# A minibinder against a Bosea DUF3617 family protein

This site on a DUF3617 family protein from Bosea sp. mixes hydrophobic and charged chemistry in a small space. Strands carrying small nonpolar side chains lead into a loop and helix where aromatic, basic and acidic residues sit side by side. A binder has to cover the nonpolar surface while finding partners for the charges and backbone groups it shields from water.

Target sequence: MNTAGLVLAFSLLTGGALAQAAGALPVMPPAESAELAARGDRCVLTWAGKNGREELAVGIPFPCAFHREPGGAVRYHLMGSRRLALIEHSTPDPARGGCLTTIRGVAFDGEAVALSPGLEKVAACPPFRWDEKMFIGLF

Starting 76-residue minibinder: MDVDDLENGDRIRIYYALDGDEEPRPVEGTIFRNPSPDTFTVIVDYVDGERITGVPVFFTKAELRRHIERAEEALR

Here is the predicted structure of the unmutated complex.
């Protein structure tokens, strides 16, 4: 049985160099690892947390999307130490001929992730670029 | 003008600083009442008389009333 001896010898001979390369992999901040996913027909926000992937129910239907800059990057508004983003779900509004868009904010503050206390329903169809008041008004 | 009388599609002119610009400027836009009560979306498409791609701005009724009243006082 050579497996235990080979593993120990391999670890001792190459452990420092391989451990340095492997041990140098950074843990991404929550804002950089954040993703939207479905749980049934509902939107959830996930991110890489201290104890594995963490999750918050956004409270809006899926499909949902982050509000983005025209170039495709997630749009953030800075408010003190917090980075604010918007999560949106839009549907056609047959009664008006436009859209019903439901928006909830998310704040990233270091390792902390929090959703806005409430959400807003607005008569606006994507694509568009919200004024900063949409971010601020949710918080 | 009374904010309670605004209808979807109405045009307004107010002084507002888009995206937190340091100086408010004359802006014009189209009003839409949101499904959320006592809130409006204004699609701003003129700034200082120049047409822009529409920018949605969120207002509570109270905020919009104050902006309209202030603009009306300035115009007389």
């Amino acid at each position: 049985m050579n497996t235990a001896g080979l593993v120990l010898a391999f670890s001792l001979l190459t452990g420092g160099a391989l451990a340095q390369a492997a041990g140098a992999l950074p843990v991404m901040p929550p804002a950089e690892s954040a993703e939207l996913a479905a749980r049934g027909d509902r939107c959830v926000l996930t991110w890489a947390g201290k104890n594995g992937r963490e999750e918050l129910a956004v409270g809006i239907p899926f499909p949902c999307a982050f509000h983005r800059e025209p170039g495709g990057a997630v749009r953030y508004h800075l408010m003190g130490s917090r980075r604010l983003a918007l999560i949106e779900h839009s549907t056609p509004d047959p009664a008006r001929g436009g859209c019903l868009t439901t928006i909830r904010g998310v704040a990233f503050d270091g390792e902390a992730v929090a959703l806005s206390p409430g959400l807003e329903k607005v008569a606006a169809c994507p694509p568009f670029r919200w004024d900063e008041k949409m971010f601020i008004g949710l918080f | 003008m009374d904010v309670d009388d605004l209808e979807n599609g109405d045009r307004i002119r107010i002084y507002y600083a888009l995206d937190g610009d340091e100086e408010p400027r004359p802006v014009e836009g189209t009003i839409f009442r949101n499904p959320s009560p006592d809130t409006f979306t204004v699609i701003v498409d003129y700034v200082d008389g120049e047409r822009i791609t529409g920018v949605p701005v969120f207002f509570t009724k109270a905020e919009l009333r104050r902006h309209i009243e202030r603009a009306e006082e300035a115009l007389r």

All structures and binding outcomes here are computational estimates, and none has been measured. Each mutant is made from and compared with the current lead, initially the starting design. Mutated positions always belong to the binder.

## Strand 4 and the surrounding loops

The first mutant combines G to P at position 54 with V to T at position 55. The loop glycine has no steady target partner, while V55 on strand 4 rests against target D131. The mutant is expected to be a weaker binder and is dropped. It cannot be placed reliably on the target, so no contacts explain the loss.

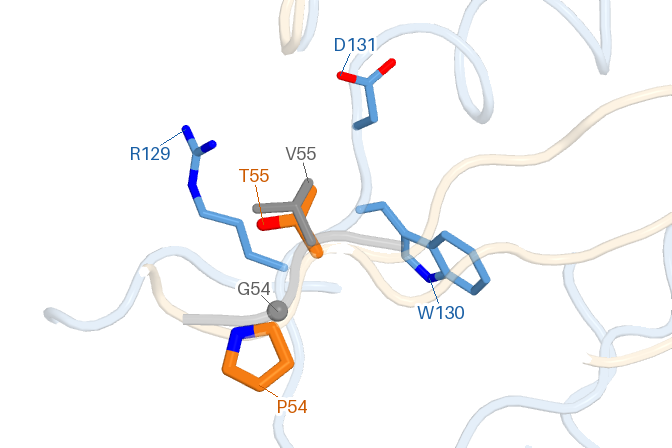
G to P at position 54 and V to T at position 55 near target R129, W130 and D131, with old side chains gray, new ones orange and target residues blue. Throughout, dashed lines are the polar contacts of just the one model drawn; the text goes by what most predictions agree on, which may be fewer bonds.

D to P at position 19 comes with P to L at position 35. Binder D19 forms salt bridges with target R75 and R129, and binder P35 lies against target L100, K121 and V122. The pair is predicted to be severely damaging and is set aside. Its binding geometry is uncertain, but proline cannot replace the aspartate's charge, which may contribute.

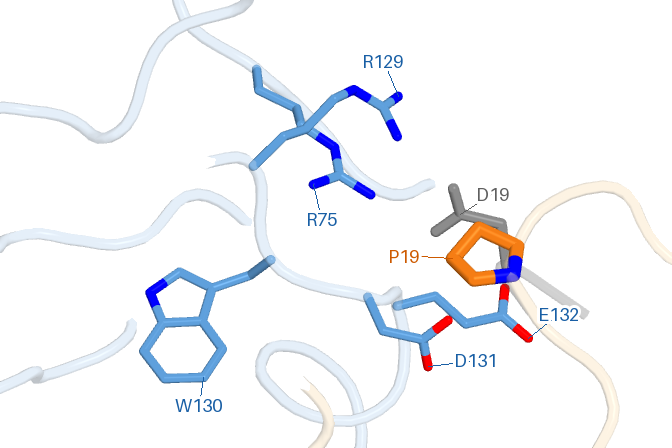
D to P at position 19, overlaid on the earlier pose near target R75, R129, D131 and E132.

Another mutant carries N to H at position 34 and P to I at position 35. Both old residues touch target V122, and the asparagine hydrogen-bonds to the backbone of target A123. It scores far below the current lead, with no dependable placement. Losing proline's rigidity may disturb this loop, although the histidine could also be responsible.

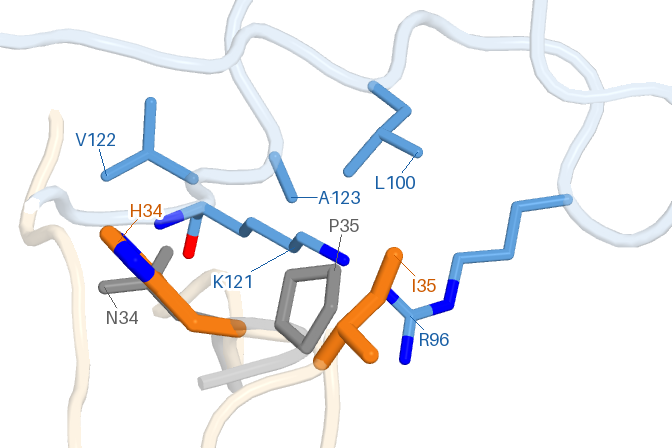
N to H at position 34 and P to I at position 35, overlaid on the earlier pose near target L100, K121, V122 and A123.

L to R at position 18 and F to Y at position 32 alter residues that only graze target D131 and A123, respectively. The modelled interaction gets weaker, and neither mutation is kept. The complex is too uncertain to show whether arginine reaches the nearby aspartate.

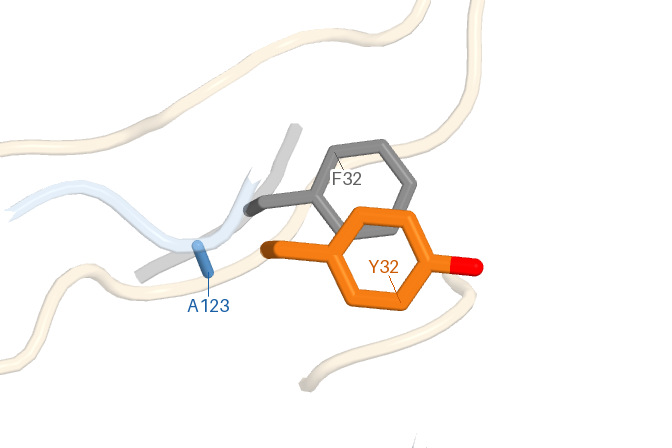
F to Y at position 32 beside target A123.

L to D at position 18 is paired with V to I at position 55. Both old residues meet target D131, the leucine only lightly. The pair is predicted to impair binding greatly, so the starting design remains the current lead. No reliable arrangement emerges, though repulsion between the added acid and target D131 is plausible.

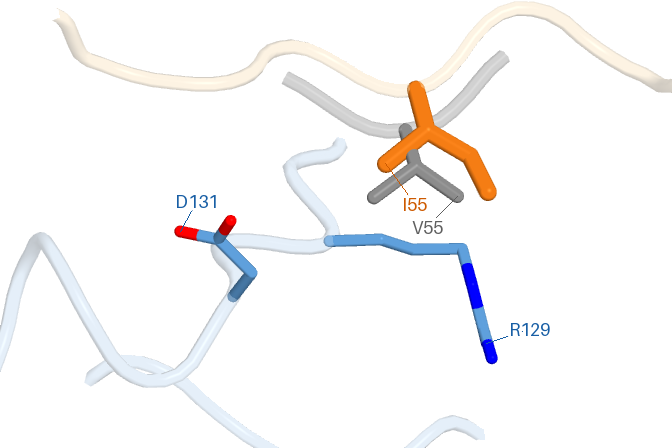
V to I at position 55 near target R129 and D131.

V to T at position 55 returns with P to A at position 56. The valine touches target D131, while the proline lies against target F128, R129 and W130 and shares a backbone hydrogen bond with D131. This mutant is expected to be a much stronger binder and becomes the current lead.

Binder T55 still touches target D131. A56 keeps the aromatic contacts and the backbone bond, and adds a backbone bond to target R129, while binder S36 loses its hydrogen bonds to target E120 and K121. Alanine has the amide hydrogen that proline lacks, which probably lets strand 4 pair better with the target loop, although neither mutation is tested alone.

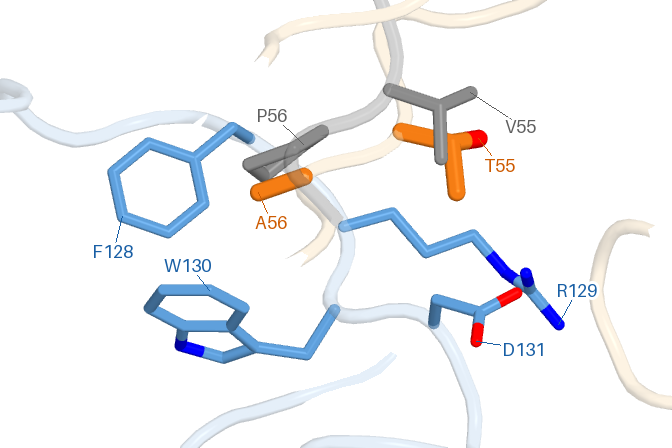
P to A at position 56 and V to T at position 55 beside target F128, R129, W130 and D131.

## The charged patch and its hydrophobic neighbors

With T55 and A56 carried forward, the binder receives V to Y at position 57 and E to W at position 63. The valine sits against target D131, and the glutamate, on the binder's helix, forms a salt bridge with target K133. The mutant scores far below the current lead and has no trustworthy placement. Crowding and the loss of a charge partner are both possible causes.

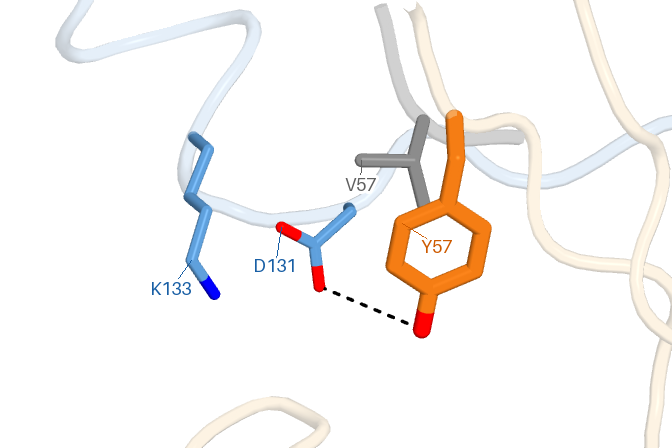
V to Y at position 57 near target D131 and K133.

L to Y at position 18 and V to N at position 57 replace two nonpolar neighbors of target D131. The modelled interaction gets much weaker, and the mutant is discarded. Binder N57 still meets target D131, but Y18 finds no steady partner. Although binder S36 regains a bond to target K121, binder D19 loses its salt bridges and its backbone bond to target D131, suggesting that its loop is displaced.

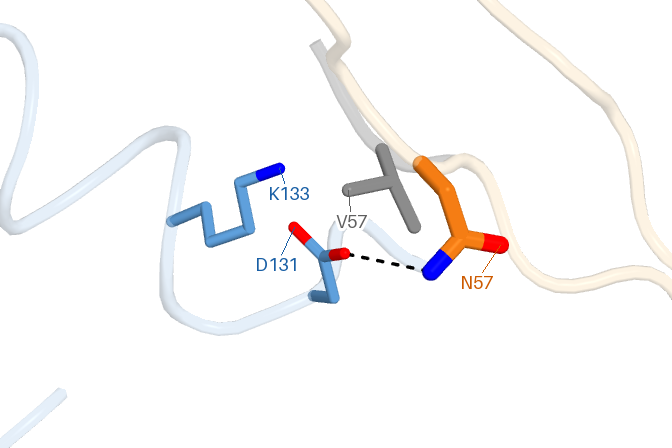
V to N at position 57 near target D131 and K133.

P to A at position 35 accompanies the reversion A to P at position 56. Binder P35 covers target L100 and K121 through A123, while A56 pairs with the backbone of target R129 and D131. The combination is predicted to be highly damaging and is rejected. Its geometry is unresolved, but proline again removes the amide hydrogen at 56, and the change at 35 may add to the cost.

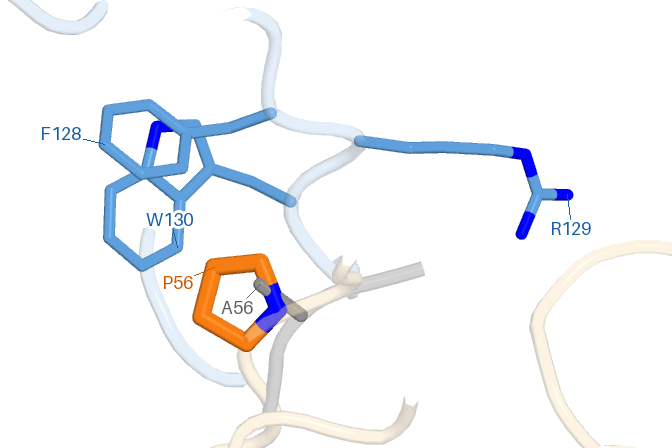
A to P at position 56 beside target F128, R129 and W130.

Y to M at position 16 comes with S to A at position 36. The tyrosine hydrogen-bonds to target D131, and the serine just brushes target K121. The mutant scores below the current lead. Neither replacement holds a steady contact, and the missing tyrosine hydroxyl is the likelier explanation.

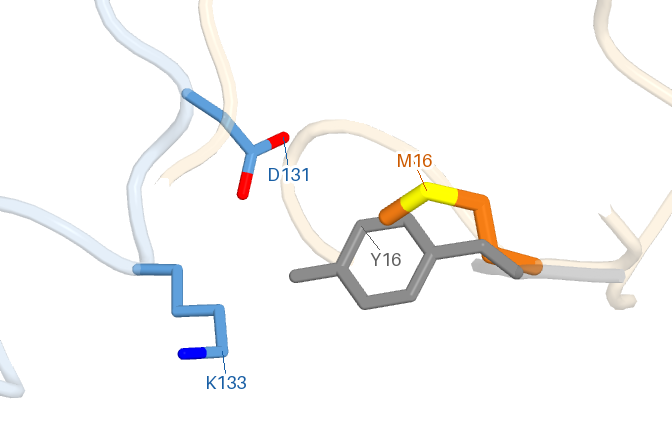
Y to M at position 16 near target D131 and K133.

A to F at position 56 and F to Y at position 58 both enlarge strand 4 side chains. The alanine touches target F128 and W130, and the phenylalanine lies against target E120, V122 and M134. The pair is predicted to impair binding and is not kept. Binder F56 preserves the backbone pairing and also contacts target A124 and R129, while Y58 adds a hydrogen bond to target E120. These extra contacts do not explain the decline.

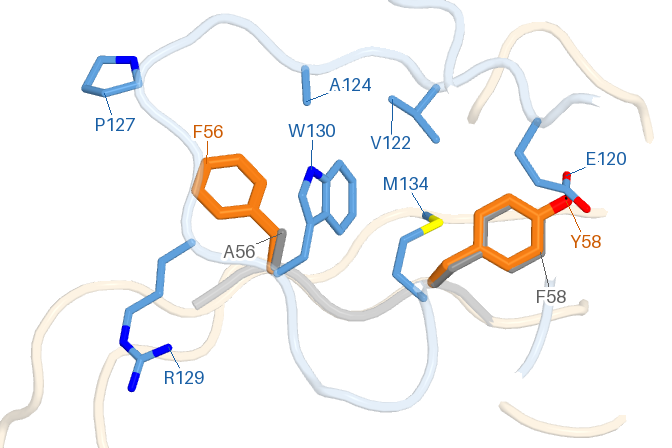
A to F at position 56 and F to Y at position 58 among target E120, V122, A124, R129, W130 and M134.

F to Y at position 58 appears again, with D to S at position 19. The old ring touches target E120, V122 and M134, and the aspartate bridges target R75 and R129. This mutant is expected to be a weaker binder than the current lead. Binder Y58 again bonds to target E120, and S19 bonds to target D131 and E132. However, the salt bridges disappear, as do hydrogen bonds from binder Y16 and G20, which probably outweighs the additions.

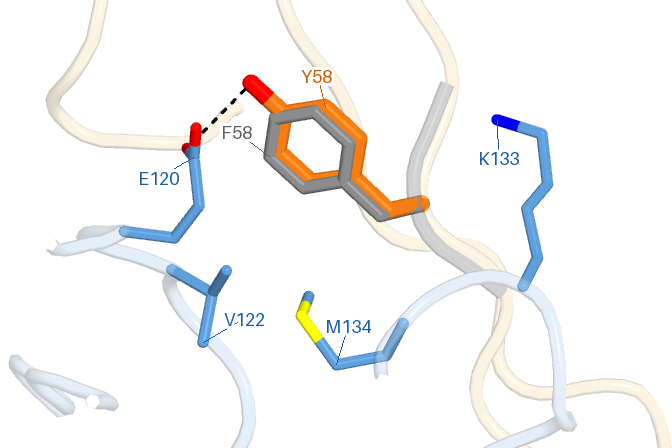
F to Y at position 58 among target E120, V122, K133 and M134.

A to V at position 56 is combined with E to W at position 63, changing the contact with target F128 and W130 and the charge partner of target K133. The mutant scores far below the current lead and cannot be positioned with confidence. Both mutants carrying W63 fare badly, which casts suspicion on that mutation without isolating it.

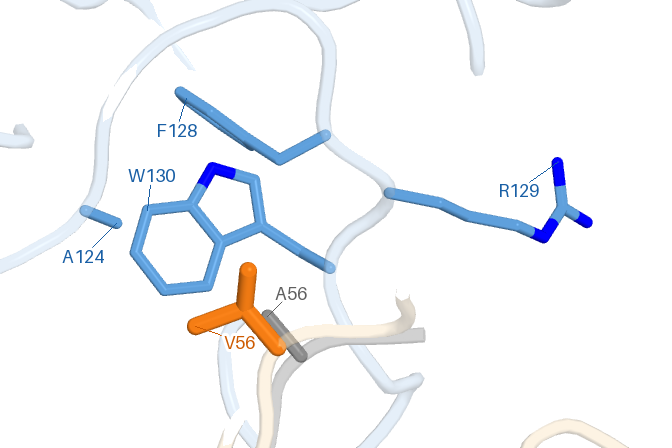
A to V at position 56 near target A124, F128, R129 and W130.

## Strand 4 and the rim of the interface

S to N at position 36 comes with G to P at position 54. The serine skims target K121, and the glycine now shares a backbone hydrogen bond with target R129. The pair is predicted to be advantageous and enters the current lead. Binder N36 has no steady contact, and P54 keeps the backbone bond. Proline may stiffen the approach to strand 4, but it also appears in the unfavorable first mutant, so any benefit probably depends on its neighbors.

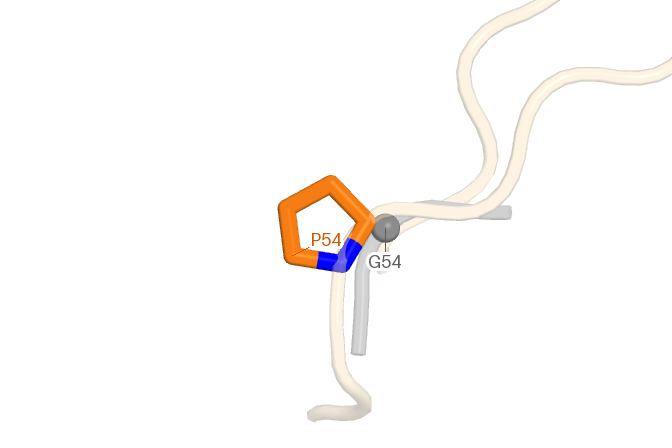
G to P at position 54, with no target residue close enough to be drawn.

A to V at position 56 and V to A at position 57 swap side chains that face target F128 and W130, and target D131, respectively. The swap is predicted to be tolerated, with no clear gain, and is not adopted. Binder V56 keeps the backbone pairing and reaches target A124, A57 still touches target D131, and binder N34 and P35 lose contact with target V122. Position 56 appears to have room for valine in this setting.

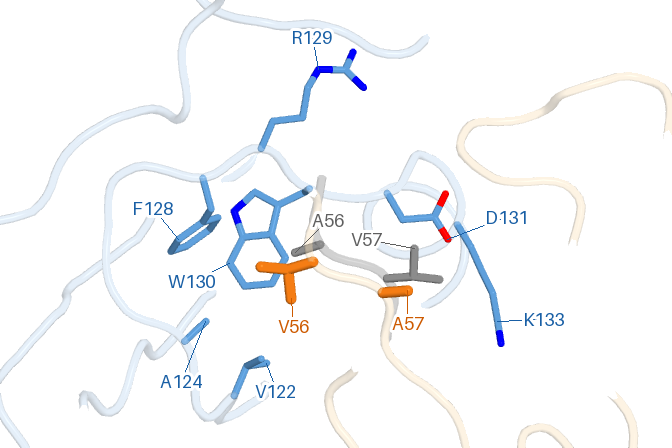
A to V at position 56 and V to A at position 57 near target V122, A124, F128, W130 and D131.

E to D at position 23 changes a residue with no steady target contact, and P to F at position 54 changes a backbone partner of target R129. The mutant scores about level with the current lead, which stays. Binder D23 remains unengaged, F54 adds contact with target F128, and binder F59 meets target K133. The backbone bond at 54 persists and may matter more than the side chain.

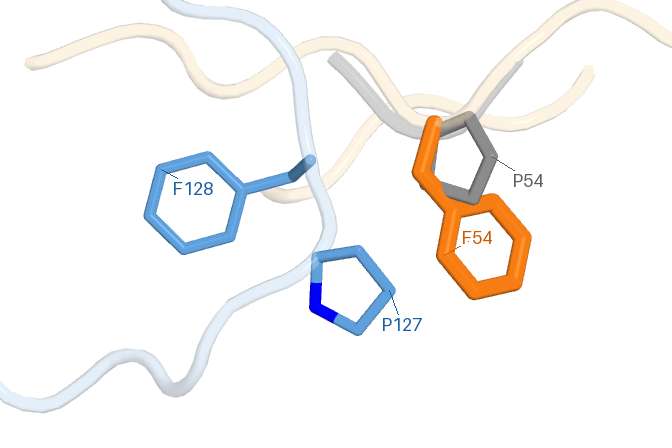
P to F at position 54 beside target P127 and F128.

D to T at position 19 and V to A at position 57 replace the partner of target R75 and R129 and a neighbor of target D131. The modelled interaction gets much weaker, and both are dropped. Binder T19 hydrogen-bonds to target D131 and K133 but forms no salt bridges. A57 makes only glancing contact, and binder G20, P35 and F58 also lose interactions. Since A57 is tolerated alongside V56, the lost charge is the likelier cause.

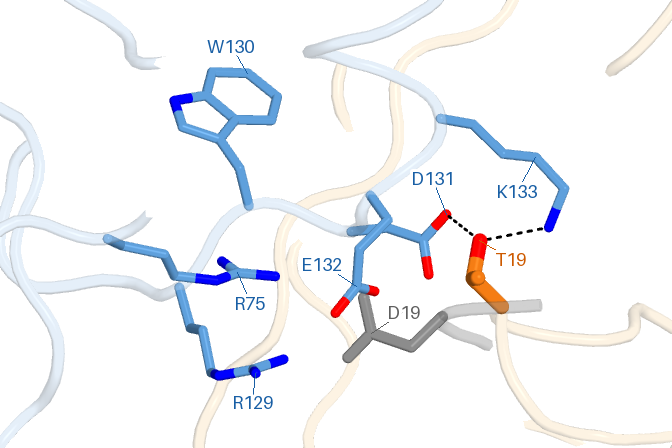
D to T at position 19 near target R75, R129, D131, E132 and K133.

F to W at position 32 and I to M at position 43 lie on binder strands 2 and 3. The phenylalanine touches target A123, and the isoleucine scarcely reaches target A124 and F128. Together they are predicted to improve binding, and this mutant becomes the current lead. Binder W32 extends to target G98, and M43 settles against target A124 and F128. Binder F59 gains contact with target K133, while T41 leaves target W130. The larger ring and longer, flexible chain probably cover the nonpolar surface more fully.

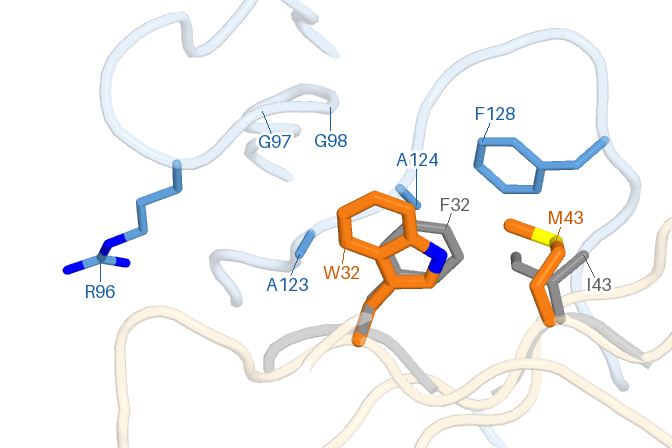
F to W at position 32 and I to M at position 43 near target G98, A123, A124 and F128.

A to K at position 17 is paired with E to G at position 63. The alanine lightly touches target D131, and the glutamate pairs with target K133. The mutant is expected to be a far weaker binder and is not retained. No reliable complex is available, but glycine removes the charge and may loosen the helix, and the added lysine could also contribute.

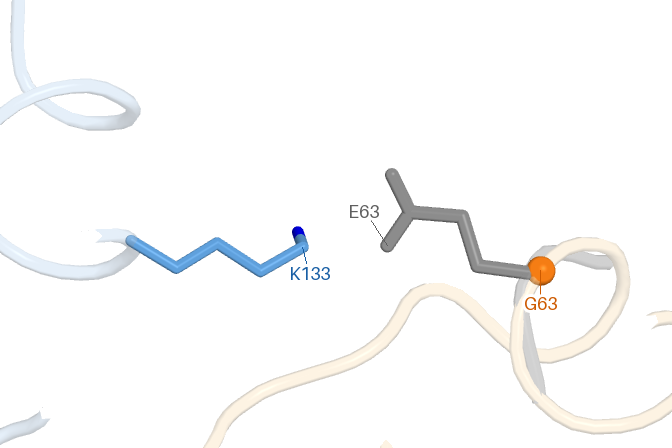
E to G at position 63, overlaid on the earlier pose beside target K133.

## The whole interface

The best design carries F to W at position 32, S to N at 36, I to M at 43, G to P at 54, V to T at 55 and P to A at 56. It is expected to be a much stronger binder than the starting design, and its interface is modelled with confidence.

Final sequence: MDVDDLENGDRIRIYYALDGDEEPRPVEGTIWRNPNPDTFTVMVDYVDGERITPTAVFFTKAELRRHIERAEEALR

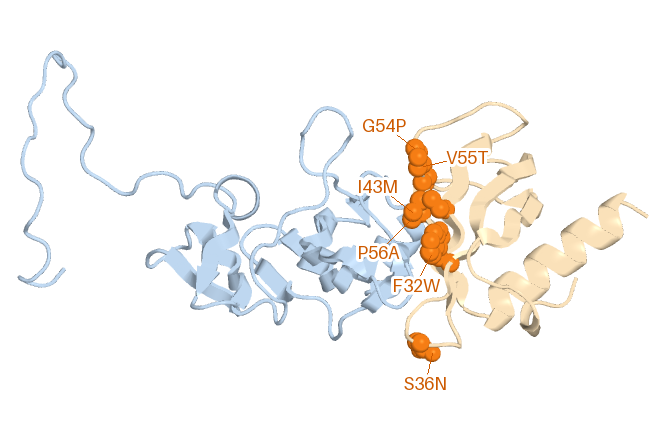
The final complex, with the target pale blue, the binder pale orange and side chains that differ from the start as orange spheres.

The predictions favor backbone pairing of binder positions 54 and 56 with the target loop at R129 and D131. Position 56 is best served by a small residue with a free amide hydrogen, while 54 accepts proline or phenylalanine. Around this pairing they favor nonpolar cover: binder W32 over target G98 and A123, P35 over L100 and V122, M43 over A124 and F128, and F58 over V122 and M134.

At the charged patch, the predictions favor an acid at binder position 19 for target R75 and R129, another at 63 for target K133, and a tyrosine at 16 to hydrogen-bond with target D131. They disfavor mutants that remove these groups, replace binder P35 or L18, restore proline at 56, or put tyrosine or asparagine in place of the small nonpolar residue at 57. Extra contacts alone are a poor guide, since both mutants with Y58 add a hydrogen bond yet score below the current lead. All mutations come in pairs, so each single-position preference remains an inference.